Student: How does an antibody grip a surface where acidic side chains, which favor water, lie among oily ones that avoid it? That is the problem on virulence protein MsgA from Salmonella typhi.

The target sequence is: MFVELVYDKRNVEGLPGAREIILNELTKRVHQLFPDAQVKVKPMQANALNSDCTKTEKERLHRMLEEMFEEADMWLVAE

The starting antibody Fv is: VH: EVQLVQSGAEVKKPGSSVKVSCKASGGTLSNILKSWVRQAPGQGLEWMGGIIVFLGFTNYAQKFQGRVTITADESTSTAYMELSSLRSEDTAVYYCARFVLLKREKKPSWGQGTLVTVSS VL: NFMLTQPHSVSESPGKTVTISCTRSSGEKISKSIYWYQQRPGSAPTTVIYRKKARDSGVPDRFSGSIDSSSNSASLTISGLKTEDEADYYCQSKRRRSKNGVFGGGTKLTVL

The predicted pose of the binder on its target:
């Protein structure tokens, strides 16, 4: 299984290390659901979730992503 | 430095709709979570909903479900809150706020507020 | 649904310390993600605490937040109280598994 989050880099403009910060948090949360998943992030000018998972698994990922970004003030921070 | 600038005060009749804008000035619309909060005269803060522009997810308070629509236009760095079927009890100051850390800014910001008066 | 209960008003003299409580009603434990807002008369609110540590928000060191799991409450503590701290203070928490944010009823701080 792979999980790739495409995120709009304009939303984190001026946050140093944003890609690594997002990758680390996404990896932690995805591995709680799917321990063997390969996790990637891609900064672009769009938002997307790419995965080879089933429809049910994708629904679980979407709910996890909602919670993850609702809590972004706890983890999407710079030094 | 990014500031949130809201549209001007409005006077509305019952049953109509209002659309309040919130523009991020001085930079790109940088929102992990954009919240809309209102405050009726002499009352406390009431959360209405928010949009996670990062993923396009919206989240509305149950009280406003079906009457509120929150959108964002990244090309103009502007978020919108539209409230329909207005009643007199919707008279309030409406605030936008964002909770995103940009660069070395650690303090989330609030818009200046938009007074919406609903009267016959 | 849950409620966040704050005292209606508190008062204290300049230079002293005041604590404003925010207690979650029955149900789940209080969130570690408690926000505190200051609103001076005629002004928009400002964020003073997000998370239990104040200094991430650029707020003076004399403002601090804490969580007490045993009483299921959060607290905002203001030491070295100044007249400019006179304002309304609101706590906020998010519900787990819900799309609703919840504000406390607000506390009016008077500095006498």

Tutor: Every structure and outcome here is predicted, and none is measured. Numbering runs sequentially along each chain. Antibody residues are marked heavy-chain or light-chain, and unmarked ones belong to MsgA. Each design is compared with the parent, the best so far.

Student: How does the design with heavy-chain L29A, F54M and L55I and light-chain K99R bind?

Tutor: It is predicted to bind more tightly, and becomes the parent. The start has no reliable placement, so there are no old contacts to compare. Now heavy-chain M54, in CDR-H2, nestles against Y7, N11, V12 and F69, and heavy-chain I55 meets L65 and F69, matching nonpolar side chains to a largely oily patch. Light-chain R99 forms a salt bridge with E66, while heavy-chain A29 only grazes the target. No single edit can take the credit.

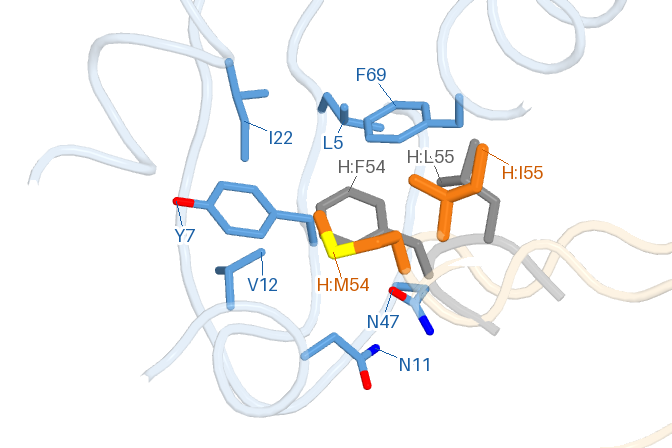
Heavy-chain F54M and L55I near Y7, N11, V12 and F69, with old side chains gray, new ones orange and target residues blue. The close-ups each come from a single predicted structure, whose polar contacts are dashed; only those that persist from model to model count as bonds in the text.

Student: Do heavy-chain S30V, I32L and I52L hurt binding?

Tutor: No, they are predicted to help greatly, and are carried forward. In CDR-H1, heavy-chain residue 30 goes from brushing N11 to resting on L76, while heavy-chain residue 32 shifts from L76 to A72. Heavy-chain L52 keeps E66 and E70 but leaves F69. Heavy-chain N31 also gains a hydrogen bond to N11, so the whole loop may sit better.

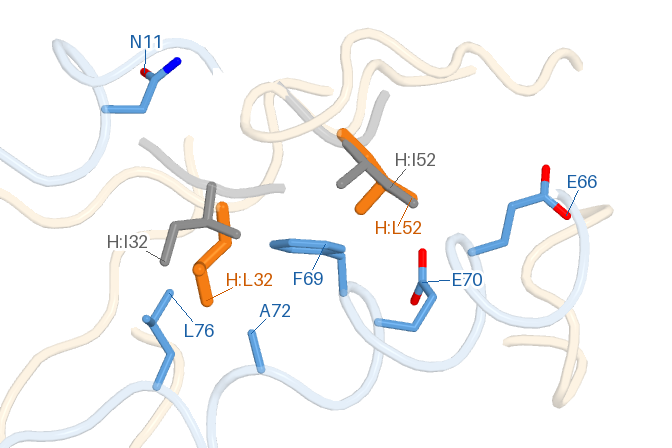
Heavy-chain I52L and I32L with E66, F69, E70, A72 and L76.

Student: What follows from heavy-chain G56S and F57S with light-chain D56M?

Tutor: Greatly reduced predicted binding, so the parent stays. The ring of heavy-chain F57 lies across H62, L65 and E66, whereas serine reaches only E66. Its new hydrogen bond probably cannot repay the lost packing. Heavy-chain N31 and V53 also lose hydrogen bonds to N11. The light-chain position makes no lasting contact either way.

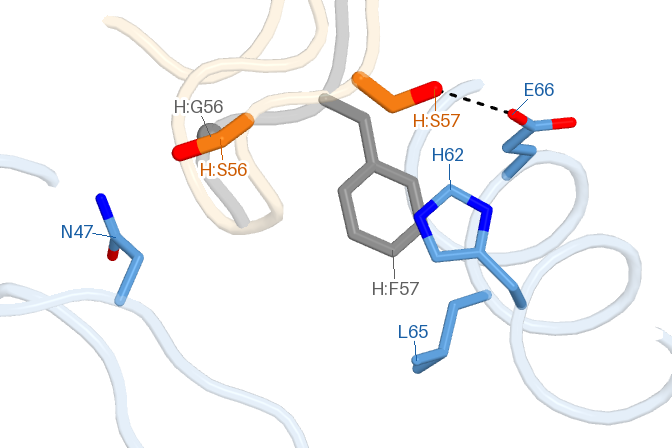
Heavy-chain F57S and G56S with N47, H62, L65 and E66.

Student: Which way do heavy-chain T28K and light-chain K94L shift affinity?

Tutor: Upward, by prediction, making this the parent. Heavy-chain K28 lies against E13 as threonine does, and its positive charge may suit that acid. Light-chain residue 94 gives up a salt bridge with E70, but light-chain S98 gains a backbone hydrogen bond there. Either edit could be responsible.

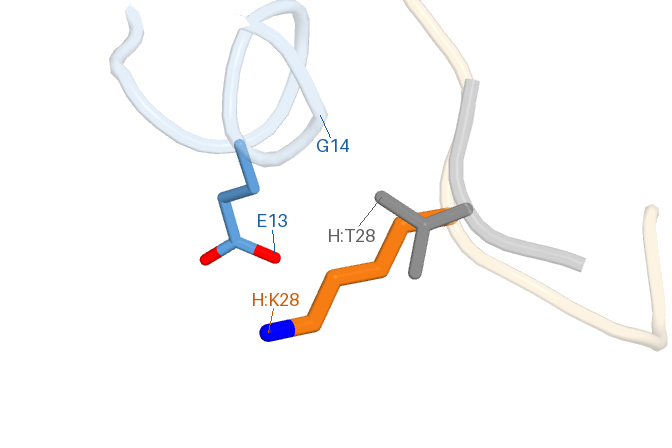
Heavy-chain T28K beside E13 and G14.

Student: What is the impact of heavy-chain F57S and R104E?

Tutor: Computed binding strength decreases, and both are dropped. Serine again abandons H62 and L65. In CDR-H3, heavy-chain R104 hydrogen-bonds to the M74 backbone and leans on V77. Glutamate does neither, and may be repelled by this acidic region.

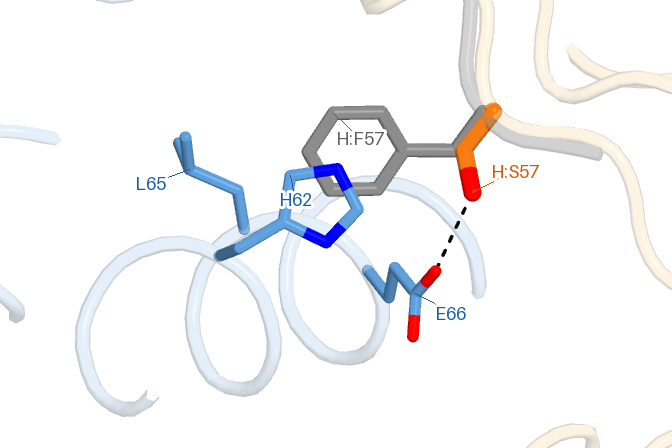
Heavy-chain F57S beside H62, L65 and E66.

Student: How does heavy-chain N31K and L101V plus light-chain E28S compare with the parent?

Tutor: It is predicted to bind far more weakly, and is set aside. Heavy-chain K31 keeps the backbone pairing with N11 and reaches the R10 backbone, but loses asparagine's additional hydrogen bond to N11. Heavy-chain V101 seems too short for leucine's contacts with D73 and L76. The light-chain position stays off the target.

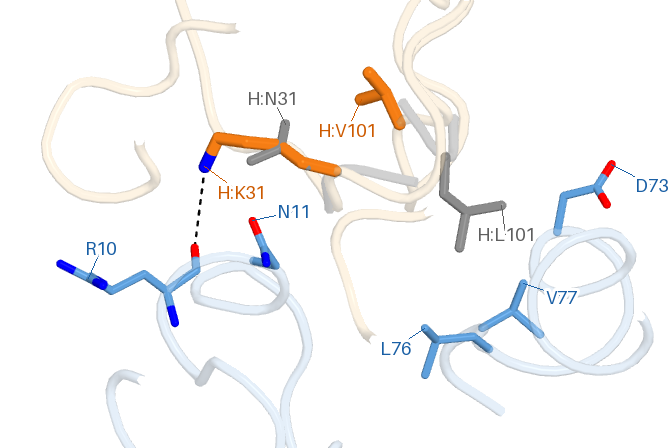
Heavy-chain N31K and L101V with R10, N11, D73 and L76.

Student: Do heavy-chain N31K and G56S hurt binding?

Tutor: Yes, badly, in the prediction, so neither is kept. Heavy-chain S56 hydrogen-bonds to N47, which glycine merely skims. But heavy-chain K31 retains only the backbone pairing with N11, and heavy-chain V53 loses its own bond there. The fit around N11 appears to matter more.

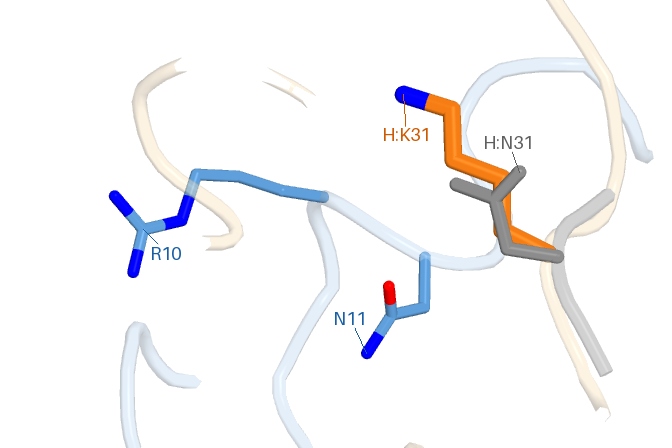
Heavy-chain N31K beside R10 and N11.

Student: Sum up heavy-chain K28R with light-chain R97V and S98R.

Tutor: Essentially unaltered predicted binding, so the parent stands. Heavy-chain R28 stays on E13 and adds a hydrogen bond to its backbone. The edited CDR-L3 residues release E67 and E70, yet salt bridges appear from light-chain R95 to E70 and heavy-chain R104 to E79, which may compensate.

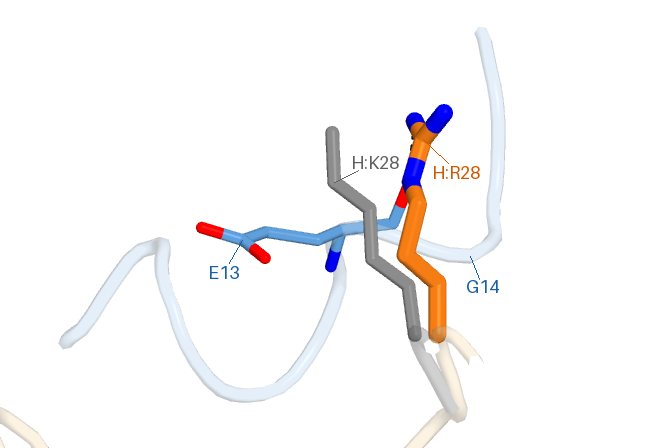
Heavy-chain K28R beside E13 and G14.

Student: Where does affinity go with heavy-chain I55N and light-chain S98Y?

Tutor: It is expected to drop steeply, and the design is discarded. No dependable pose remains to inspect. In the parent, heavy-chain I55 sits among L5, L65 and F69, where a polar amide would plausibly be costly to bury. However, light-chain S98, which bonds to E70, changes too.

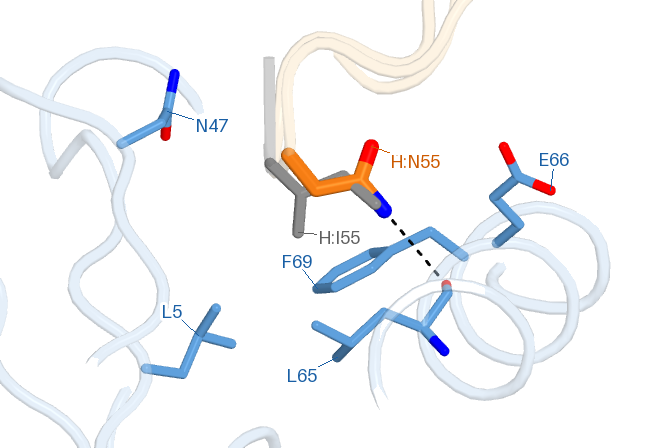
Heavy-chain I55N with L5, L65 and F69.

Student: What do heavy-chain N31K, G56S and F57S with light-chain S33Y do?

Tutor: Modelled binding strength decreases, so the parent remains. Asparagine's extra bond to N11 disappears, as does the ring's packing against H62 and L65. Heavy-chain S56 bonds to N47, and light-chain Y33 newly reaches M74. The contacts do not settle why this suffers less than heavy-chain N31K and G56S alone.

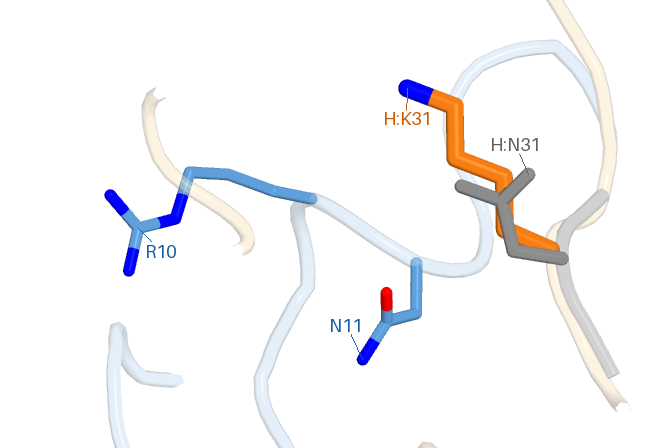
Heavy-chain N31K with R10 and N11.

Student: Describe binding with heavy-chain N31K and R104E plus light-chain R97S.

Tutor: It is predicted to be weaker than the parent's, and nothing carries forward. The heavy-chain edits give up a hydrogen bond to N11 and the hold on M74 and V77, while light-chain S97 loses arginine's salt bridge to E67. Removing arginines probably suits this acidic surface poorly.

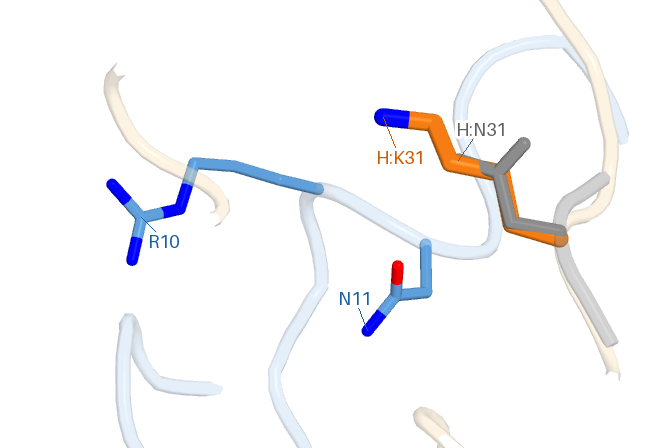
Heavy-chain N31K near R10 and N11.

Student: Do heavy-chain L52N and light-chain R96K and S98Y hurt?

Tutor: No, predicted binding is about the same, and the parent is retained. Heavy-chain N52 and light-chain Y98 let go of E70. Light-chain residue 96, previously peripheral, now engages E70 and forms a salt bridge with E71. Since light-chain S98Y is tolerated here, heavy-chain I55N is the likelier cause of the earlier collapse.

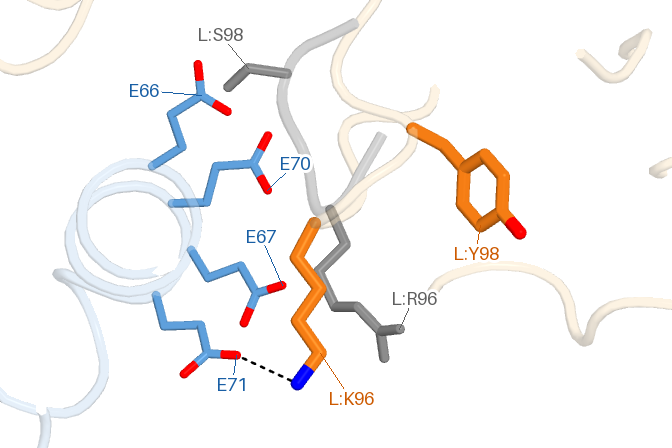
Light-chain R96K and S98Y with E66, E67, E70 and E71.

Student: What is the consequence of heavy-chain N31P, L101A and R104E with light-chain R97S?

Tutor: Much reduced computed binding, so all are dropped. Proline lacks both a backbone NH and an amide side chain, and the position loses its grip on N11. Heavy-chain A101 leaves L76 and scarcely reaches D73, and both arginines' bonds vanish. These losses cannot be weighed separately.

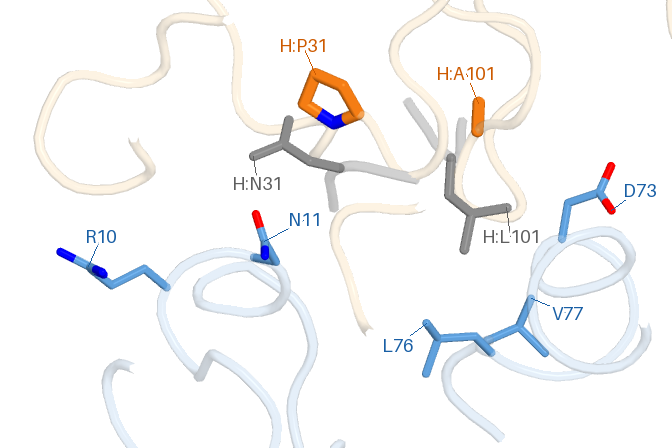
Heavy-chain L101A and N31P with N11, D73 and L76.

Student: Which direction does affinity take with heavy-chain K28Y, N59H and E105N and light-chain S98K?

Tutor: Sharply downward, by prediction, leaving the parent in place. Heavy-chain residue 28 moves from E13 to G14, and light-chain K98 loses serine's bonds to E70. Heavy-chain H59 still bonds to E66, and heavy-chain N105 loses only a glancing touch on D73. The unedited heavy-chain N31 loses packing and a hydrogen bond at N11, suggesting a shifted pose.

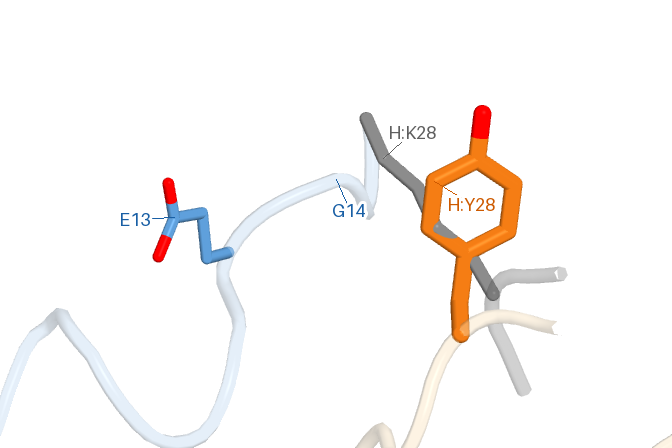
Heavy-chain K28Y near E13 and G14, with the old binder laid onto the new pose.

Student: Identify the impact of heavy-chain N31K and R104T with light-chain R97S and S98T.

Tutor: Predicted binding strength falls greatly, and none is kept. Light-chain T98 preserves serine's hydroxyl and its bonds to E70. The damage more likely comes from the other edits, which loosen the hold on N11 and forfeit M74, V77 and E67.

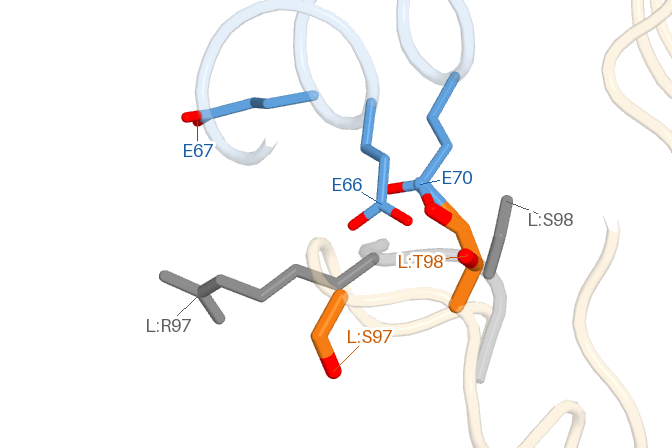
Light-chain S98T and R97S with E66, E67 and E70.

Student: How does the design with heavy-chain L33T, V53H, F57S and R104D bind?

Tutor: More weakly, as modelled, so the parent holds. Heavy-chain H53 keeps the backbone bond to N11 and adds one to N47, and heavy-chain T33 just brushes F69. That apparently cannot offset losing the ring against H62 and L65 and the arginine against M74 and V77.

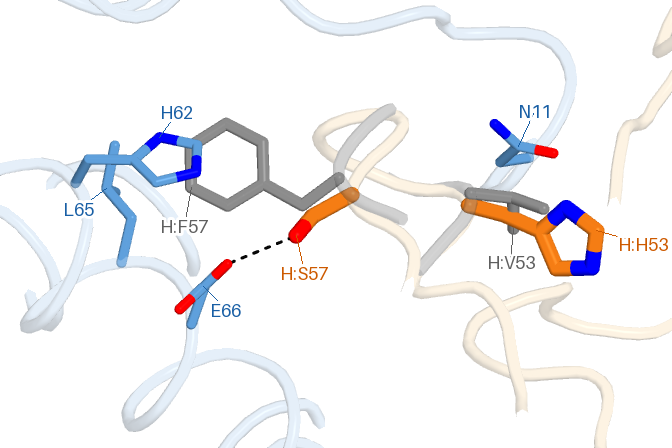
Heavy-chain F57S and V53H with N11, H62, L65 and E66.

Student: Do heavy-chain G56Y and R104Y with light-chain R96A and R99K hurt?

Tutor: Yes, they are predicted to, and are not adopted. Heavy-chain Y56 now rests on N47, and heavy-chain Y104 keeps V77 while exchanging the M74 backbone for that of A78. Light-chain A96 settles against E66 and E70, and light-chain K99 loses a marginal touch. The contacts give no clear explanation, though reduced positive charge may contribute.

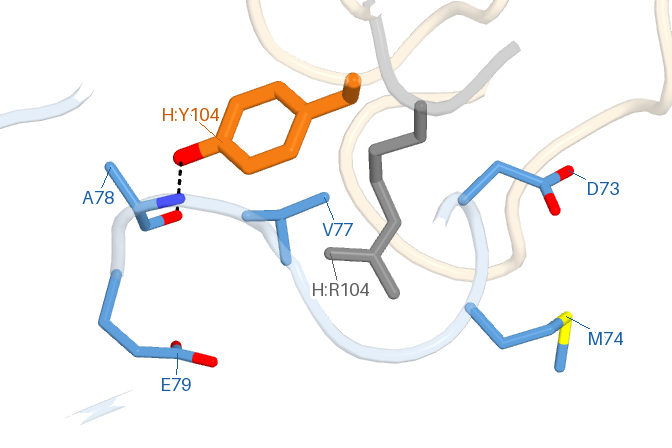
Heavy-chain R104Y with M74, V77 and A78.

Student: Which design is best overall?

Tutor: The fourth, with a confident pose and far better predicted binding than the start. It carries heavy-chain T28K, L29A, S30V, I32L, I52L, F54M and L55I, and light-chain K94L and K99R.

Its sequence is: VH: EVQLVQSGAEVKKPGSSVKVSCKASGGKAVNLLKSWVRQAPGQGLEWMGGILVMIGFTNYAQKFQGRVTITADESTSTAYMELSSLRSEDTAVYYCARFVLLKREKKPSWGQGTLVTVSS VL: NFMLTQPHSVSESPGKTVTISCTRSSGEKISKSIYWYQQRPGSAPTTVIYRKKARDSGVPDRFSGSIDSSSNSASLTISGLKTEDEADYYCQSLRRRSRNGVFGGGTKLTVL

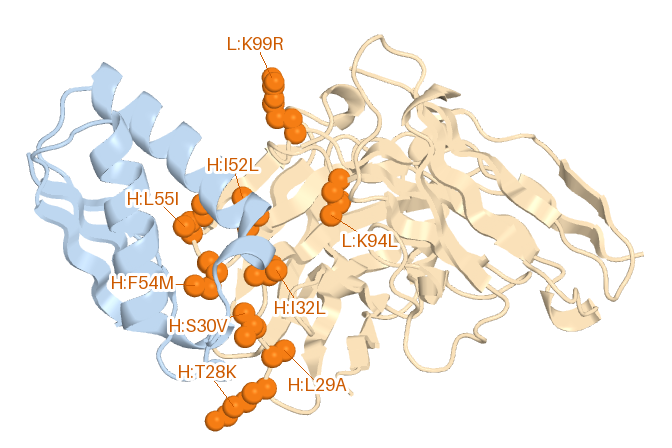
The final complex, with the target pale blue, the binder pale orange and side chains that differ from the start as orange spheres.

Student: So what does MsgA want from a binder?

Tutor: The predictions favor nonpolar side chains on its oily patches: heavy-chain M54, I55 and F57 around F69 and L65, and heavy-chain V30, L32 and L101 around A72 and L76. They favor a small amide, heavy-chain N31, against N11. Along the acidic stretch they favor positive hydrogen-bond donors, with heavy-chain R104 at the M74 backbone, heavy-chain K106 and light-chain R51 at D73, and a basic CDR-L3 near E67 and E70, where neighbors seem able to substitute for one another.

They disfavor designs with lysine or proline at heavy-chain 31, small polar residues at heavy-chain 55 or 57, a shorter heavy-chain 101, or a replacement for heavy-chain R104. Because the edits all come in groups, each preference is an inference.